Design review of a nanobody against a gammaproteobacterial sulfurtransferase

A phenylalanine sat in the middle of the helical site on this target, a sulfurtransferase from Gammaproteobacteria, with methionine, tryptophan and several acidic side chains nearby. All structures here were computed, and the effects on binding are estimates that no experiment has checked.

Target sequence: MLNSVLEVNENSIRIDHEGYLLEPSDWDRDVAQAIANKEGIEMTDDVWEVVMFVRDHFDVNQCIPEHRRLLQALRKKYGKEKATRRYIYDMFPYGYGQQACKIAGMRVPLKLLLDL

Starting nanobody: QVQLVESGGGLVQPGGSLRLSCAASRSISSLYPVGWYRQAPGKERESVASHLALGLLNYADSVKGRFTISRDNAKNTVYLQMNSLKPEDTAVYYCTTRDYRTGEESWGQGTQVTVSS

The predicted pose of the binder on its target:
């Protein structure tokens, strides 16, 4: 099975068989919401903030933030209660790298997925 | 609809400092990015400094090490500390915010910064 489409408004957006966006320029907030719906994830303010952190970090550093970078950022802003793998897992039951980065329109390299 | 009011601009000699402030009409704790753009006469508006999601900061190369963006959520205010000012920094400086969910932008009226002998 090669690729499929995600219907967003009246547009068909190309995704791969795992649901990752194929063309980065296709991403917008409606695409992100559609991916989250497919993943069964409610886009709360907390979830949106993590998704936007992934995109902002990539724009600044040209790499997807590792899980520890997210935890450091959460600790700095919210303290230790939100700086845990459990808090992240509660938002993304199948993993930060697979779900948060997918919603952010980005594919995590296999090496980093194994570390997540 | 966030209303933004800039202040702190003015005339300053090269090498001097200014601190710009941007007062928001409501809480900025959930707004990302918040930041500063500038526009010199006859030039395109350019990003100067941005306070991004979860505390990420981004600066234009031309201002790195000289300018510092900060925010005080309790006061609903964003600041730009500008040190070692150069004539090339002369511009109107605009405070901006964006709602990260909708992408809706808000802009202030701008404040003039003039760096001249």
């Amino acid at each position: 099975m090669l690729n499929s489409v995600l219907e967003v408004n009246e547009n068909s957006i190309r995704i791969d068989h795992e649901g990752y966006l194929l063309e980065p320029s296709d991403w917008d907030r409606d695409v992100a919401q559609a991916i989250a719906n497919k993943e069964g994830i409610e886009m709360t303010d907390d979830v949106w903030e993590v998704v936007m952190f992934v995109r902002d970090h990539f724009d600044v550093n040209q790499c997807i933030p590792e899980h520890r970078r997210l935890l450091q950022a959460l600790r700095k802003k919210y303290g230790k209660e939100k700086a845990t793998r459990r808090y992240i897992y509660d938002m993304f039951p199948y993993g930060y790298g697979q779900q948060a980065c997918k919603i952010a329109g980005m594919r995590v390299p296999l090496k980093l997925l194994l570390d997540l | 609809q966030v209303q933004l009011v800039e202040s702190g601009g003015g005339l300053v000699q090269p090498g001097g400092s200014l601190r710009l402030s941007c007062a928001a009409s409501r809480s900025i704790s959930s707004l990302y990015p918040v930041g500063w753009y500038r526009q010199a006469p006859g030039k395109e508006r350019e990003s100067v400094a941005s306070h991004l999601a979860l505390g990420l900061l981004n600066y234009a190369d031309s201002v790195k090490g000289r300018f510092t963006i900060s925010r005080d959520n309790a006061k609903n205010t964003v600041y730009l500390q500008m040190n070692s000012l150069k004539p090339e920094d002369t511009a109107v400086y605009y405070c901006t915010t964006r709602d990260y969910r909708t992408g809706e932008e808000s802009w202030g009226q701008g404040t003039q910064v003039t760096v001249s002998s």

Numbering is sequential along each chain and follows no antibody scheme. At the start, the nanobody's CDR2 loop lay over target F53, CDR1 met target E49 and K77, and CDR3 reached target R29, D45 and W48. Each step mutated the best nanobody so far, called the incumbent, and was compared with it.

The first step was S29->E + L56->Y. In CDR1, S29 had only grazed target K77, while L56 in CDR2 had packed against target F53, D56 and H57. Predicted affinity was much lower, and the pair was dropped. No reliable bound arrangement emerged. Tyrosine may have been too bulky for the leucine's place, but the two mutations could not be judged separately.

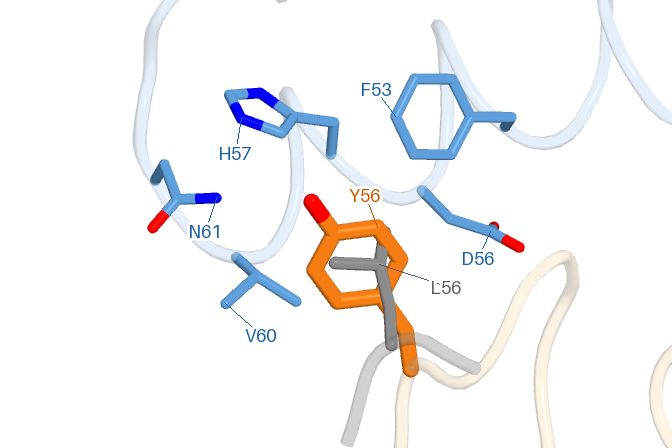
Nanobody L56->Y beside target F53, D56 and H57, with the old side chain in gray, the new one in orange and target residues in blue. Here and below, any dashes link polar atoms that lie close in one sampled model; the description keeps to bonds found in a majority of the models.

D99->L replaced a CDR3 aspartate that had marginal contact with target R29. Predicted affinity was essentially unchanged, and the incumbent stayed. The leucine made no consistent target contact, suggesting that neither charge nor hydrophobicity mattered much here.

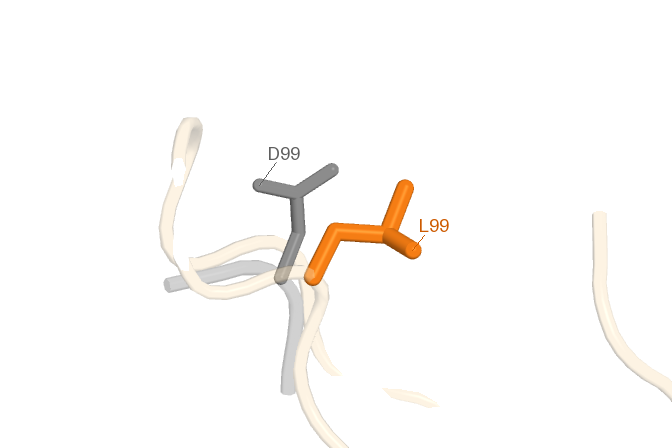
Nanobody D99->L, with no target residue near enough to be drawn.

L56->S, made alone, shortened the CDR2 side chain that rested on target F53, D56 and H57. The variant was predicted to bind far more weakly and was discarded. The model could not place it with confidence. A small polar serine probably left uncovered the aromatic surfaces that leucine had buried.

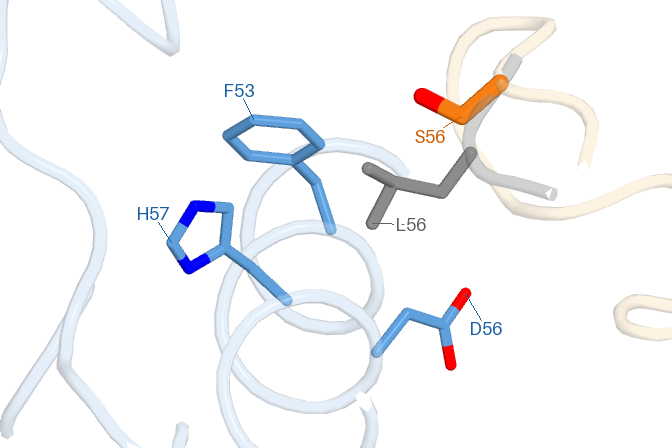
Nanobody L56->S with target F53, D56 and H57.

R101->L changed a CDR3 arginine that formed a salt bridge with target D45 and lay against target W48. This was expected to hurt binding, so arginine stayed. Leucine kept the tryptophan contact but could not pair with the aspartate. Arginine likely suited this spot because it offered both a long surface for packing and a positive tip.

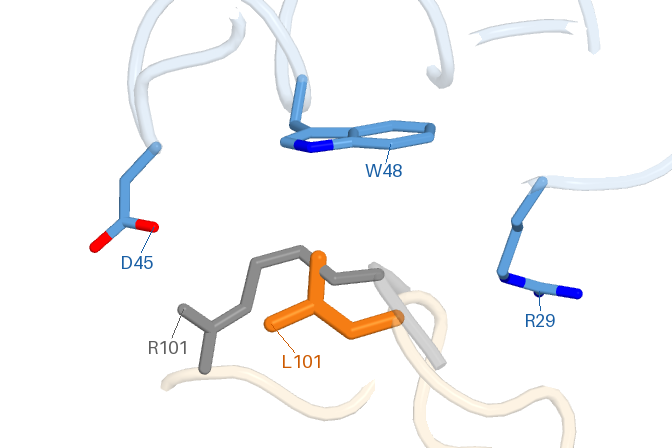
Nanobody R101->L among target R29, D45 and W48.

Next came L31->P + N58->K. L31 in CDR1 had no stable target contact, and N58 in CDR2 packed against target V60. Predicted affinity was higher, and this design became the incumbent. P31 packed on target E49, and neighboring S30 gained a hydrogen bond to that glutamate. K58 kept the V60 contact and added a salt bridge to target D59. Proline may have steadied the loop, and lysine matched an acidic edge, but this step could not divide the credit.

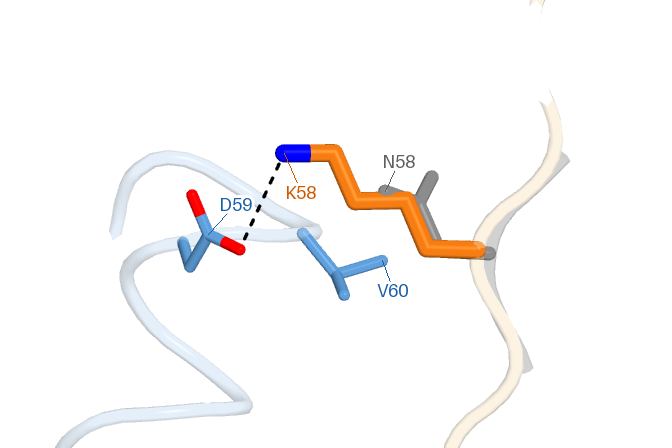
Nanobody N58->K beside target D59 and V60.

L56->F + T102->Q altered the CDR2 leucine on target F53, D56 and H57, along with a CDR3 threonine that brushed target R29. The variant was predicted to bind much more weakly and was set aside. Q102 remained just as peripheral. The new phenylalanine touched target D56, H57 and V60 but missed F53. That loss was the likelier cause, suggesting that a flat ring could not sit where leucine had.

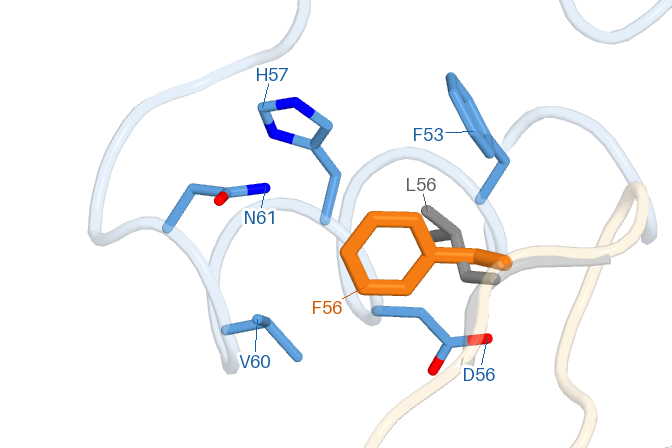
Nanobody L56->F near target F53, D56, H57 and V60.

L54->D put an acid in place of the CDR2 leucine nestled among target E49, F53, A73 and L74. Predicted affinity fell sharply, and leucine was retained. No dependable complex was obtained. Burying a carboxylate in a largely nonpolar hollow, next to a glutamate, would plausibly cost both packing and favorable contact with water.

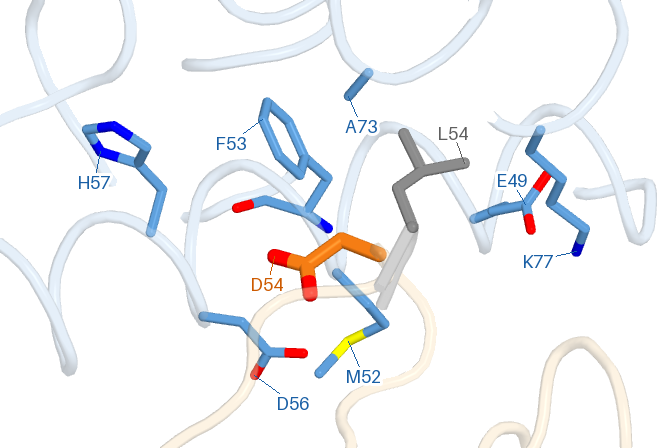
Nanobody L54->D, overlaid on the incumbent's pose, with target E49, F53, A73 and K77.

L52->D changed another CDR2 leucine, this one lying against target D56. It was expected to hurt binding severely and was not kept. The variant's position on the target was uncertain, although two aspartates so close together would probably repel.

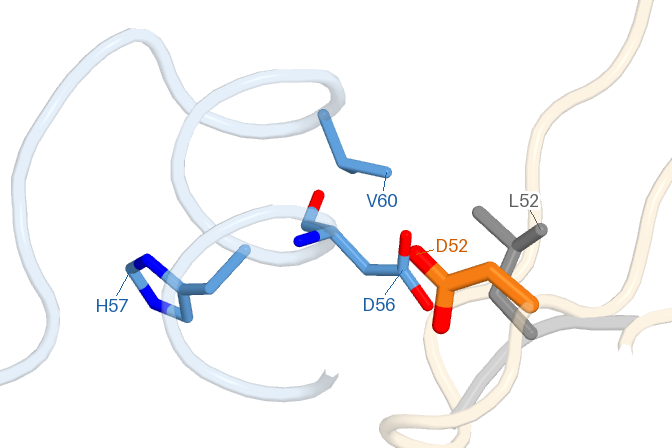
Nanobody L52->D, overlaid on the incumbent's pose, with target D56, H57 and V60.

L52->I swapped the same leucine on target D56 for its isomer. Predicted affinity was far lower, and the incumbent stood. Isoleucine still touched D56, and nanobody A53 now packed there too, so the contacts did not explain the drop. Branching closer to the backbone may have disturbed the shape of CDR2.

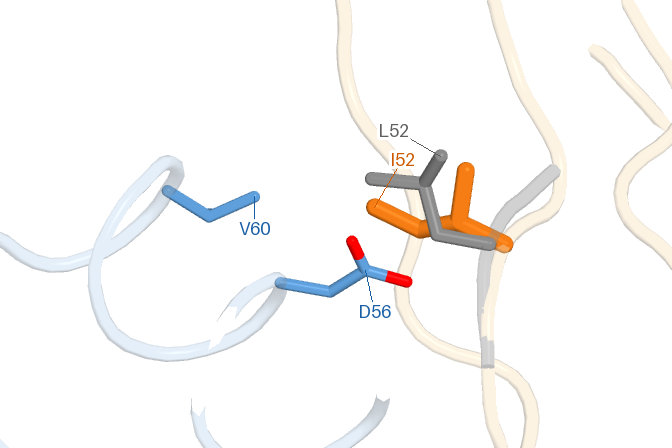
Nanobody L52->I beside target D56 and V60.

K58->S removed the CDR2 lysine that paired with target D59 and packed on target V60. The variant was predicted to bind about as tightly, and lysine stayed. Serine lost the salt bridge and only skimmed V60, while nanobody Y100 picked up contact with target E49. The salt bridge therefore looked dispensable, perhaps because water competes well for charges at an interface's edge.

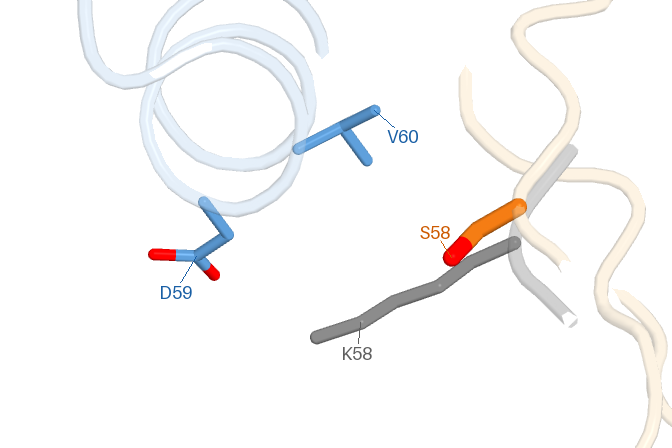
Nanobody K58->S with target D59 and V60.

In A53->Y + G103->N, the CDR2 alanine had packed on target M52 and F53, with its backbone hydrogen-bonded to target D56. The CDR3 glycine had scarcely reached target R29. The pair was expected to hurt and was dropped. Tyrosine kept the alanine's contacts and added target E49, and N103 packed on R29. Elsewhere, nanobody R98 moved away from R29 and R101 lost its packing on target W48. Either larger side chain might have displaced CDR3.

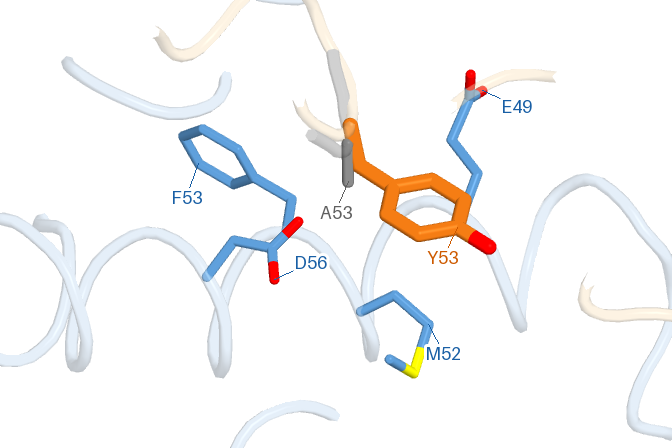
Nanobody A53->Y among target E49, M52, F53 and D56.

P31->L + R98->E changed the CDR1 proline on target E49 and a CDR3 arginine close to the similarly charged target R29. Predicted affinity held level, and neither mutation was carried forward. E98 formed a salt bridge with R29. L31 made no lasting contact, and nanobody S30 lost its hydrogen bond to E49, though nanobody Y32 gained packing there. A gain in CDR3 may have offset a loss in CDR1, or both may have mattered little.

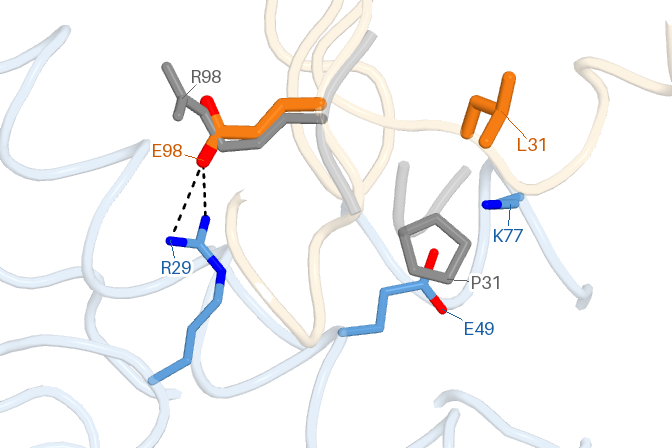
Nanobody P31->L + R98->E with target R29, E49 and K77.

L56->R + D99->Q replaced the CDR2 leucine on target F53, D56 and H57 and the CDR3 aspartate at the fringe of target R29. Predicted affinity was much lower, so the incumbent remained. The model found no convincing placement. Since position 99 had tolerated leucine, arginine was the stronger suspect, and a nearby target acid apparently could not compensate for losing compact nonpolar packing.

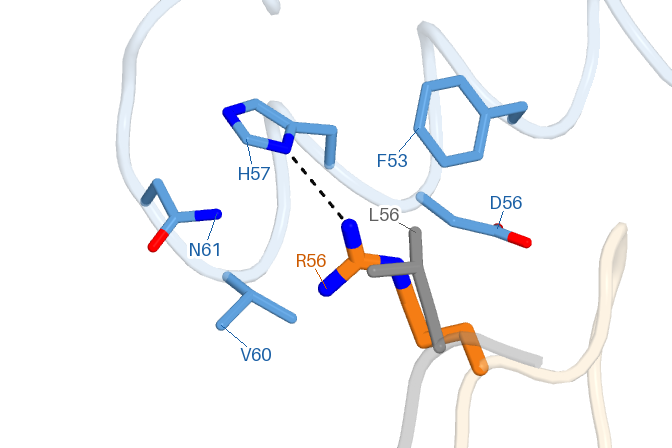
Nanobody L56->R near target F53, D56 and H57.

K58->N + Y100->E removed the CDR2 lysine's link to target D59 and changed a CDR3 tyrosine. In the incumbent, that tyrosine packed on target W48 and hydrogen-bonded to target D45 and, through its backbone, to target R29. The variant was predicted to bind more weakly and was discarded. N58 still packed on target V60. E100 kept the backbone bond and touched target M52, but lost the W48 and D45 contacts and sat near the negative charge of target D56. Given the earlier tolerance of serine at 58, the glutamate probably did more of the harm.

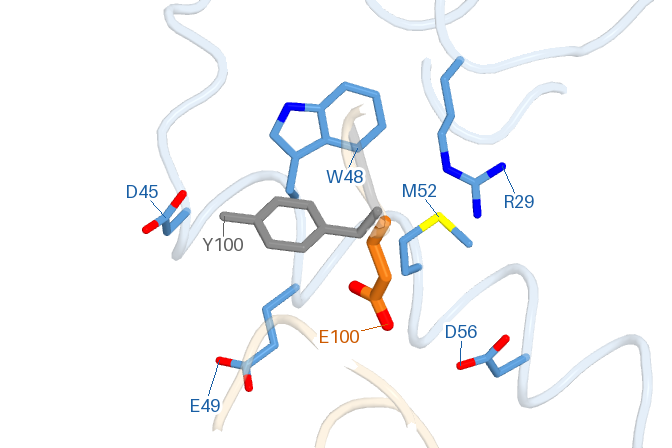
Nanobody Y100->E among target R29, D45, W48, M52 and D56.

S30->D + L52->Y changed a CDR1 serine hydrogen-bonded to target E49 and K77, plus the CDR2 leucine on target D56. Predicted affinity was lower, and both were left behind. D30 formed a salt bridge with K77 but also approached the acidic E49, while tyrosine packed on target D56 and V60. Repulsion at 30 or poorer fit at 52 could have outweighed the added contacts.

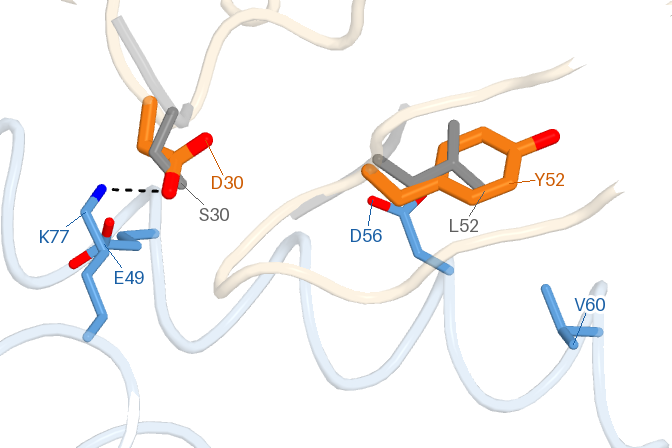
Nanobody S30->D + L52->Y with target E49, D56, V60 and K77.

S30->K + L52->T revisited the serine bonded to target E49 and K77 and the leucine on target D56. The pair was expected to hurt greatly and was not adopted. No trustworthy binding geometry emerged. Lysine could have been repelled by K77, and threonine shares isoleucine's branching near the backbone, so either might have been responsible.

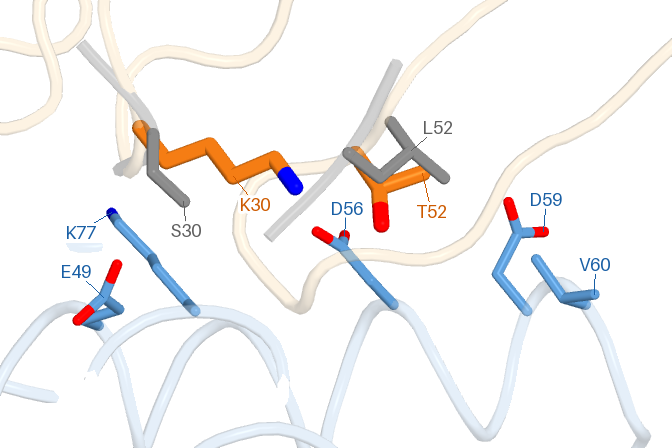
Nanobody S30->K + L52->T, overlaid on the incumbent's pose, with target E49, D56 and K77.

P33->S replaced a CDR1 proline that had no regular contact with the target. The variant was predicted to bind more tightly and became the incumbent. Serine made no steady contact either. Nanobody Y100 gained packing on target E49, and S30 lost its hydrogen bond to that residue. These shifts did not clearly explain the gain, but releasing proline's backbone constraint may have let the loops settle better.

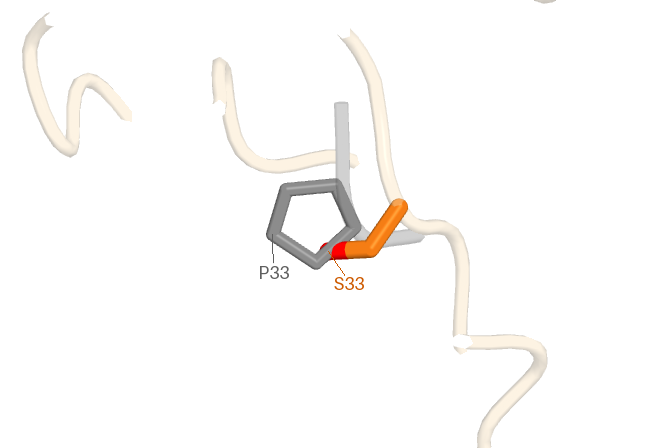
Nanobody P33->S, with no target residue within drawing range.

D99->L + Y100->L changed two CDR3 neighbors. D99 lightly touched target R29, while Y100 now packed on target E49 and M52 and kept its backbone bond to R29. Predicted affinity was higher, and the pair was carried forward. L99 remained peripheral, and L100 preserved the tyrosine's contacts. In CDR1, S30 gained a hydrogen bond to target D45, and P31 packed on target D45 and E49. The smaller leucine at 100 may have allowed a closer approach. D99->L alone had been neutral, which pointed toward position 100, although that comparison used an earlier incumbent.

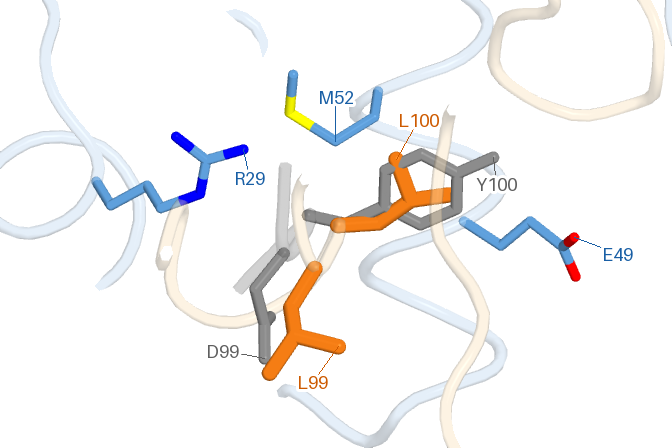
Nanobody D99->L + Y100->L with target R29, E49 and M52.

That design was the best overall, carrying L31->P + P33->S + N58->K + D99->L + Y100->L. It was predicted to bind far more tightly than the starting nanobody, with a confidently modeled interface.

Final nanobody: QVQLVESGGGLVQPGGSLRLSCAASRSISSPYSVGWYRQAPGKERESVASHLALGLLKYADSVKGRFTISRDNAKNTVYLQMNSLKPEDTAVYYCTTRLLRTGEESWGQGTQVTVSS

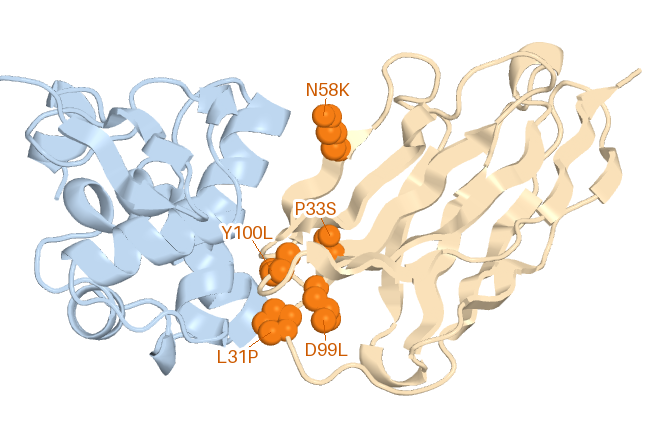
The whole final complex, with the target in pale blue, the nanobody in pale orange and side chains that differ from the start as orange spheres.

The predictions favored an interface carried by CDR2, with leucines at nanobody positions 54 and 56 around target F53 and another at 52 against target D56. Nanobody A53 fitted between them, and its backbone bonded to D56. Every design that altered one of these residues had lower predicted affinity, even with isoleucine at 52. In CDR3, the models favored arginine at 101 for target D45 and W48, and an uncharged packing residue at 100, leucine in the best design, against target E49 and M52. In CDR1, they favored serine at 33, with S30 and P31 meeting target D45 and E49 in the final model. Nanobody positions 58 and 99 appeared more forgiving. The predictions argued against charges or rings in place of the CDR2 leucines, against acids facing the target's acidic helix, and against assuming that an extra salt bridge at the rim would strengthen binding.